The target was a DUF600 family protein from Sphaerotilaceae. Its binding site spanned several strands, nearby loops and part of a helix, with a mix of acidic, polar and hydrophobic side chains.

Target sequence: MSIELQVKILNDLVEIMNACSGGKYEEMWCIFSLEDPDAAWSVETKFKFIRDGNQESEFLRDPQDRIADHVVELHRLMKAHTGGTWKSFELRVGPDGKAKTKFSY

The starting design was a minibinder of 79 residues: NPPTVSAVLVRIRSSSGRPRRVRVEIRYRDRDGRVLAVKRVFLGNKPVSEILLDEPAVRVDVTVEADAGDVTVRLELLN

A model of the two together, with the target as the first chain:
Amino acid sequence: MSIELQVKILNDLVEIMNACSGGKYEEMWCIFSLEDPDAAWSVETKFKFIRDGNQESEFLRDPQDRIADHVVELHRLMKAHTGGTWKSFELRVGPDGKAKTKFSY
Amino acid sequence: NPPTVSAVLVRIRSSSGRPRRVRVEIRYRDRDGRVLAVKRVFLGNKPVSEILLDEPAVRVDVTVEADAGDVTVRLELLN
Repeated sequence: MSIELQVKILNDLVEIMNACSGGKYEEMWCIFSLEDPDAAWSVETKFKFIRDGNQESEFLRDPQDRIADHVVELHRLMKAHTGGTWKSFELRVGPDGKAKTKFSY
Repeated sequence: NPPTVSAVLVRIRSSSGRPRRVRVEIRYRDRDGRVLAVKRVFLGNKPVSEILLDEPAVRVDVTVEADAGDVTVRLELLN
């Protein structure tokens, strides 16, 4: 089911973000941007988190090389499911540990 | 005023002709060397890409990593 796959992808991205922050954050977020989804795509990440009241910027490390494939697949699934063609989304995890998304078109 | 950077142009050539992924890491720095922001870009078999910066920057540090050693990468900072 497309929604279940979309949720699984988002959870995997949160796991990558959590590992990258060392699990020590008051809040973390990443903006994922996709260019040319139907061709030789590019995926951009901008990752930030708040620790000890300070905002830090860090590269979203991806030792298993999963991020780009996840972002491309999420775009494909959402386009097939809703017809929407977002250009970027923010994935945010706050102090309550709940993940939230905001898609930009 | 010192010149600013608004984009990074990345040119990728594989001597084998095989598609290769390239990862580009960009650090935006102020003149004191503090990192203001970072951006990581994955390029999937894209021979030329223009990576736009979110805002003009006085200093950027760019690091490039490719999947294999048969890749030549050329970088150009654009203002």

All structures and binding outcomes described here were predicted by computation, not measured.

## Step 1: Binder position 21

Tryptophan went in place of Arg21, which formed a salt bridge from the binder's second strand to target Asp69. The predicted result was a decline in binding. The variant could not be placed reliably, perhaps because a neutral ring cannot replace that charge pair.

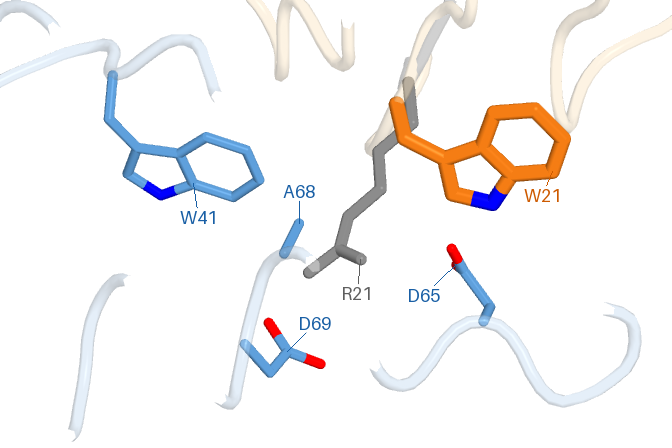
Tryptophan (orange) in place of Arg21 (gray), overlaid on the earlier pose near target Trp41, Asp65 and Asp69 (blue). Here and below, any dashes link polar atoms that lie close in one sampled model; a bond that most other predictions lack is treated as absent in the text.

## Step 2: Binder position 26

Tryptophan in place of Ile26, a second-strand residue that only grazed target Phe59, was predicted to be detrimental. No dependable pose emerged. So little contact explains little, though the large ring may have disturbed the binder's own packing.

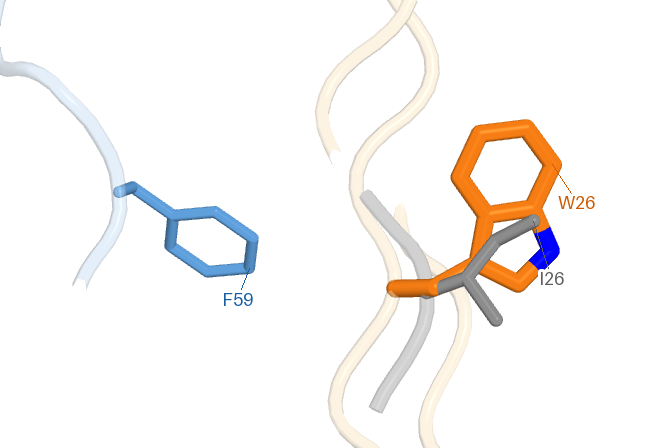
Tryptophan in place of Ile26, with target Phe59.

## Step 3: Binder position 47

Phenylalanine in place of Pro47, a loop residue with no lasting target contact, appeared highly beneficial to predicted binding and was kept. Phe47 made no lasting contact either, but binder Leu43 and Lys46 now rested against target Ser42, and binder Asn45 against target Ala40. Removing the rigid proline may have let the loop settle closer.

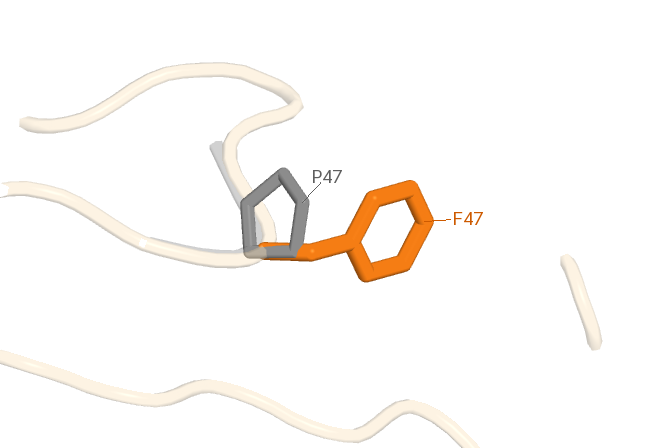
Phenylalanine in place of Pro47, with no target residue near enough to show.

## Step 4: Binder position 54

Glutamate went in place of Asp54, a loop residue that formed a salt bridge with target Lys46 while lying near the like-charged target Glu44. Predicted binding fell steeply against the best design so far, and the pose became uncertain. Since the charge was unchanged, the extra length probably fitted poorly between those neighbors.

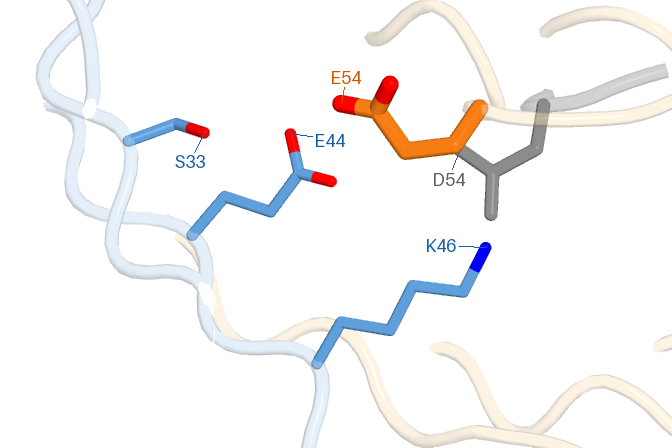
Glutamate in place of Asp54, with target Glu44 and Lys46.

## Step 5: Binder position 21

Phenylalanine went in place of Arg21, which by now touched target Trp41 and paired with both Asp65 and Asp69. This was predicted to be very detrimental. Phe21 held no steady contact, and the binder shifted, its Arg23 taking up target Asp65 while its Val38 left target Ser57 and Glu58. As with tryptophan, the lost positive charge was the likely cause.

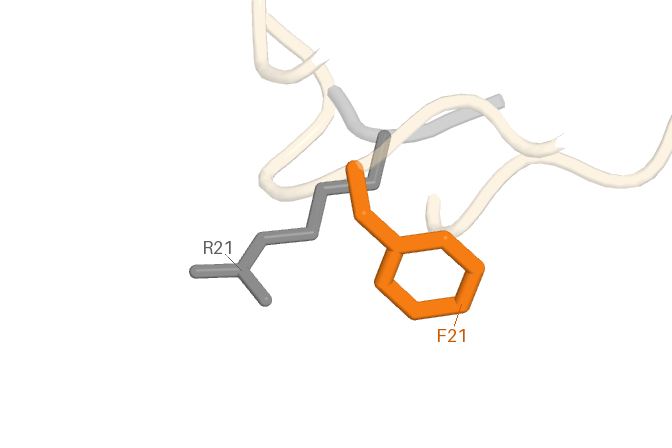
Phenylalanine in place of Arg21, with the old binder overlaid on the new pose and no target residue within range.

## Step 6: Binder positions 41 and 43

Proline went in place of Val41 and aspartate in place of Leu43, third-strand residues that lay against target Glu44 and Ser42, respectively. The pair appeared strongly detrimental to modelled binding. In a different pose, Pro41 merely brushed target Glu35 and Glu44, and Asp43 made a backbone hydrogen bond to target Lys46. Both replacements suit strands poorly, but their effects could not be separated.

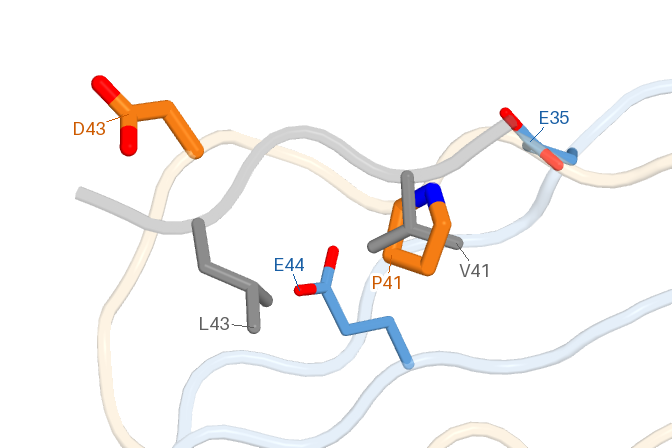
Proline in place of Val41 and aspartate in place of Leu43 near target Glu35 and Glu44, with the old binder overlaid on the new pose.

## Step 7: Binder position 46

Valine went in place of the binder's Lys46, which reached from a loop to pair with target Glu35 and Asp36 and touch Ala40, Trp41 and Ser42. A large decline in binding was predicted, with no trustworthy pose. Valine presumably lacked both the reach and the charge for this acidic loop.

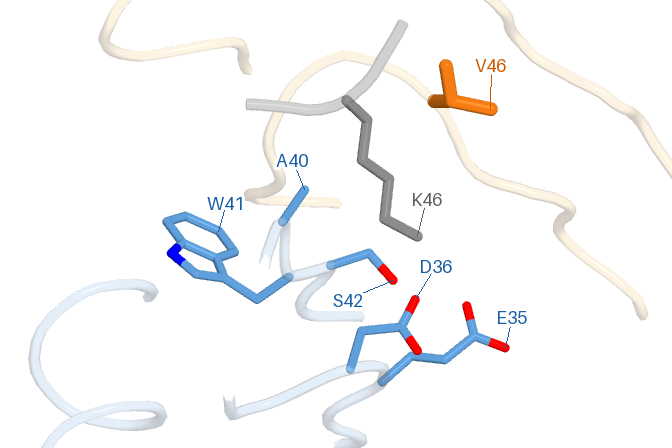
Valine in place of binder Lys46, overlaid on the earlier pose near target Glu35, Asp36 and Trp41.

## Step 8: Binder positions 42 and 45

Arginine went in place of Phe42, and phenylalanine in place of Asn45. Phe42 had paired backbones with target Val43 and nestled against Val43, Ile67 and Ala68, while Asn45 touched target Ala40. Together the mutations were predicted to be very detrimental, and the pose was unresolved. A charge on that hydrophobic patch was a plausible cause, though neither mutation was tested alone.

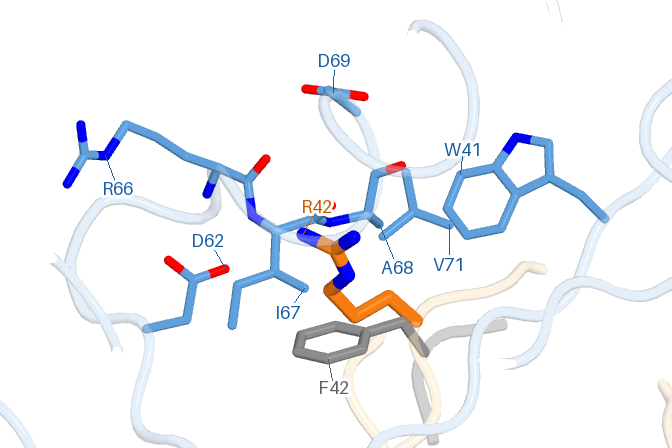
Arginine in place of Phe42, overlaid on the earlier pose near target Trp41, Ile67 and Ala68.

## Step 9: Binder position 40

Aspartate went in place of Arg40, a third-strand residue that hydrogen-bonded to target Thr45 and the backbone of Leu60. It appeared beneficial to predicted binding and was carried forward. Asp40 kept the backbone pairing with target Thr45 and lay against Thr45 and Phe59, while binder Arg23 took over the bond to target Leu60. The shorter, acidic side chain may have made room for Arg23 and steadied it.

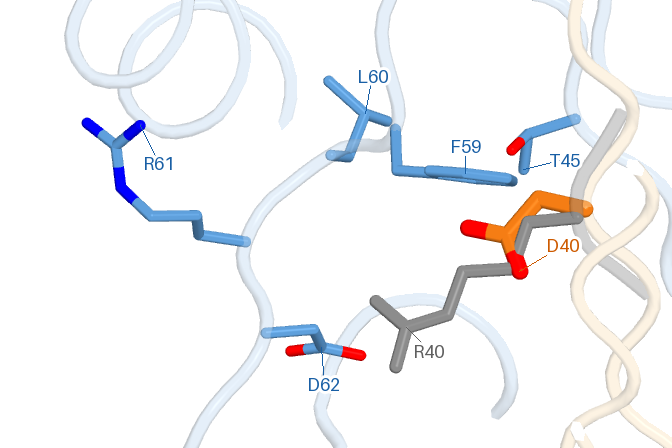
Aspartate in place of Arg40, with target Thr45, Phe59 and Leu60.

## Step 10: Binder positions 40 and 54

Leucine went in place of Asp40, which sat against target Thr45 and Phe59, and asparagine in place of Asp54, the partner of target Lys46. Predicted binding dropped sharply. Leu40 only skimmed target Val43, Asn54 had no stable contact, and binder Glu55 paired with target Lys46 instead. Losing either acid could have been responsible.

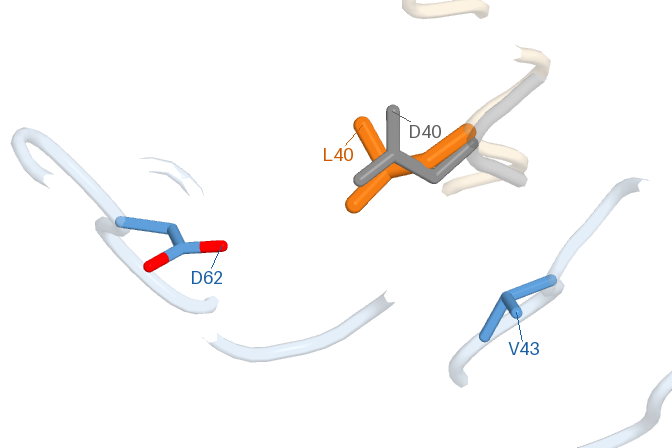
Leucine in place of Asp40 near target Val43 and Asp62, with the old binder overlaid on the new pose.

## Step 11: Binder position 21

Lysine in place of Arg21, which touched target Trp41, Asp65 and Asp69, was predicted to be roughly neutral, so arginine stayed. Lys21 preserved the ring contact and both salt bridges. Taken with the aromatic variants, this suggested that a long, positive side chain was what mattered.

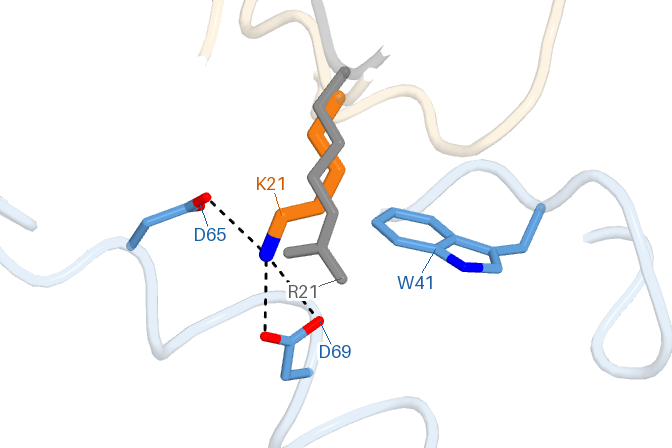
Lysine in place of Arg21, with target Trp41, Asp65 and Asp69.

## Step 12: Binder position 41

Glycine in place of Val41, which leaned on target Glu44, appeared highly detrimental to predicted binding. No convincing pose was found. Glycine, like the proline tried earlier, favors strands far less than valine does and may have destabilized the stretch that pairs with the target.

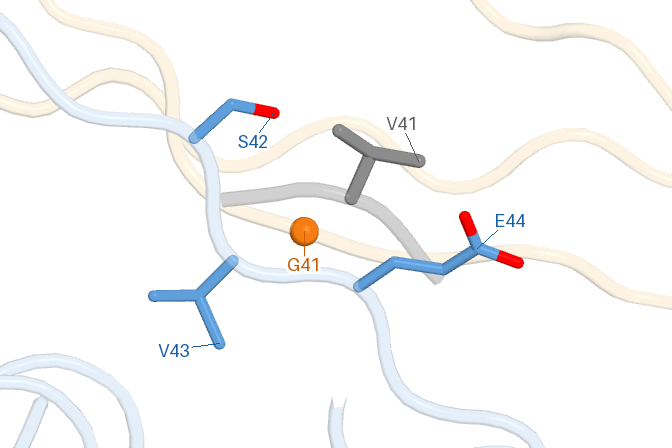
Glycine in place of Val41, overlaid on the earlier pose near target Ser42, Val43 and Glu44.

## Step 13: Binder position 39

Tryptophan went in place of Lys39, which formed a salt bridge from the third strand to target Glu44. Predicted binding declined. Trp39 lay against target Glu44 and Lys46, but that packing apparently did not make up for the missing charge pair.

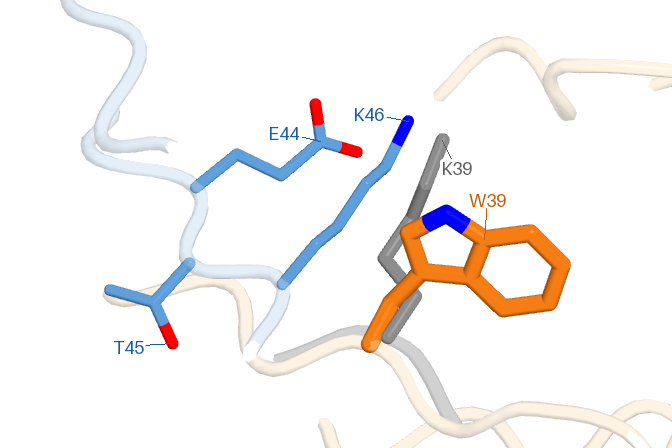
Tryptophan in place of Lys39, with target Glu44 and Lys46.

## Step 14: Binder position 25

Isoleucine in place of Glu25, which rested on target Phe59 from the second strand, was predicted to be detrimental. Ile25 still touched that ring, but binder Val38 lost target Ser57 and Glu58. A small rearrangement may have outweighed any benefit from the more hydrophobic side chain.

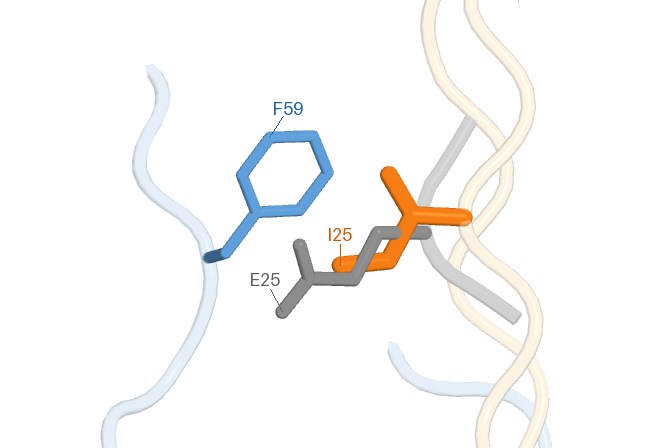
Isoleucine in place of Glu25, with target Phe59.

## Step 15: Binder positions 36 and 38

Phenylalanine went in place of Leu36 and isoleucine in place of Val38, both on the third strand. Leu36 had no steady contact, whereas Val38 touched target Ser57, Glu58 and Phe59, with a backbone hydrogen bond to Ser57. The pair appeared beneficial to modelled binding and was retained.

Phe36 made no steady contact, and Ile38 covered the same residues without that hydrogen bond. Binder Asp40 gained a hydrogen bond to target Thr45, which binder Phe42 now also touched. The strand may have seated more snugly, but neither mutation could be credited alone.

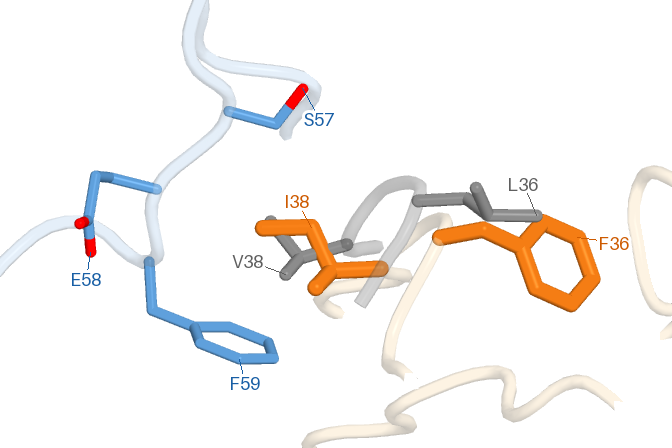
Isoleucine in place of Val38 and phenylalanine in place of Leu36, with target Ser57, Glu58 and Phe59.

## Step 16: Binder position 40

Arginine went back in place of Asp40, which hydrogen-bonded to target Thr45 and touched Phe59. The prediction was a large decline in binding. Arg40 reclaimed the backbone of target Leu60 from binder Arg23, and binder Phe42 lost target Thr45. This supported the inference that the two arginines competed and that a short acid fitted better.

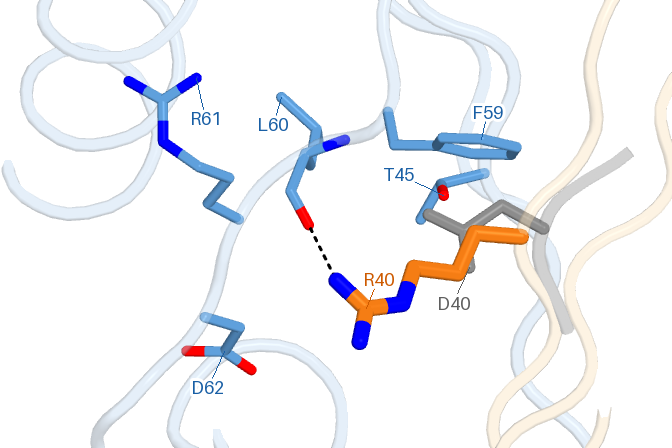
Arginine in place of Asp40, with target Thr45, Phe59 and Leu60.

## What the predictions favor

The best design overall came from step 15, with Phe36, Ile38, Asp40 and Phe47 as its mutations. It had a confidently modelled interface and was predicted to bind far better than the start.

Final sequence: NPPTVSAVLVRIRSSSGRPRRVRVEIRYRDRDGRVFAIKDVFLGNKFVSEILLDEPAVRVDVTVEADAGDVTVRLELLN

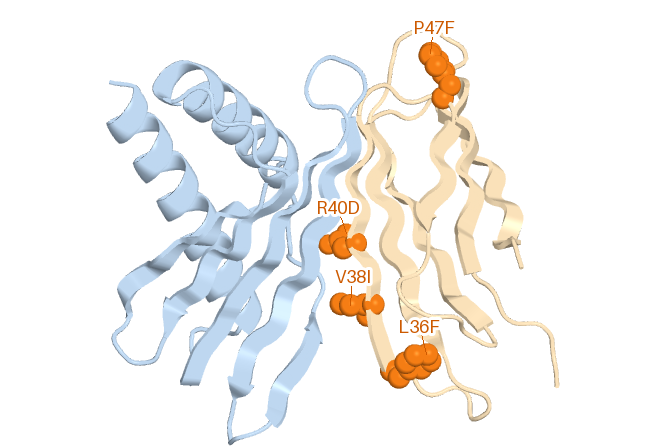
The final complex, with the target pale blue, the binder pale orange and the mutated side chains as orange spheres.

The predictions favored a binder strand whose positions 40, 42 and 44 paired backbones with target Thr45, Val43 and Trp41. Along it, they favored a short acid at 40, strand-forming valine at 41 and a hydrophobic ring at 42 against target Ile67 and Ala68. Binder Ile38, accompanied by Phe36, covered target Ser57 to Phe59, and phenylalanine was preferred to proline at binder position 47, apparently through an indirect effect.

Around that strand, the target seemed to want matched charges: binder arginine or lysine at 21 for target Asp65 and Asp69, lysine at 39 for target Glu44, lysine at 46 for target Asp36, and aspartate at 54 for target Lys46. The predictions argued against trading those charges for hydrophobic side chains, lengthening the acid at 54, or giving the binder isoleucine at 25, tryptophan at 26, arginine at 40 or a strand-breaking residue at 41.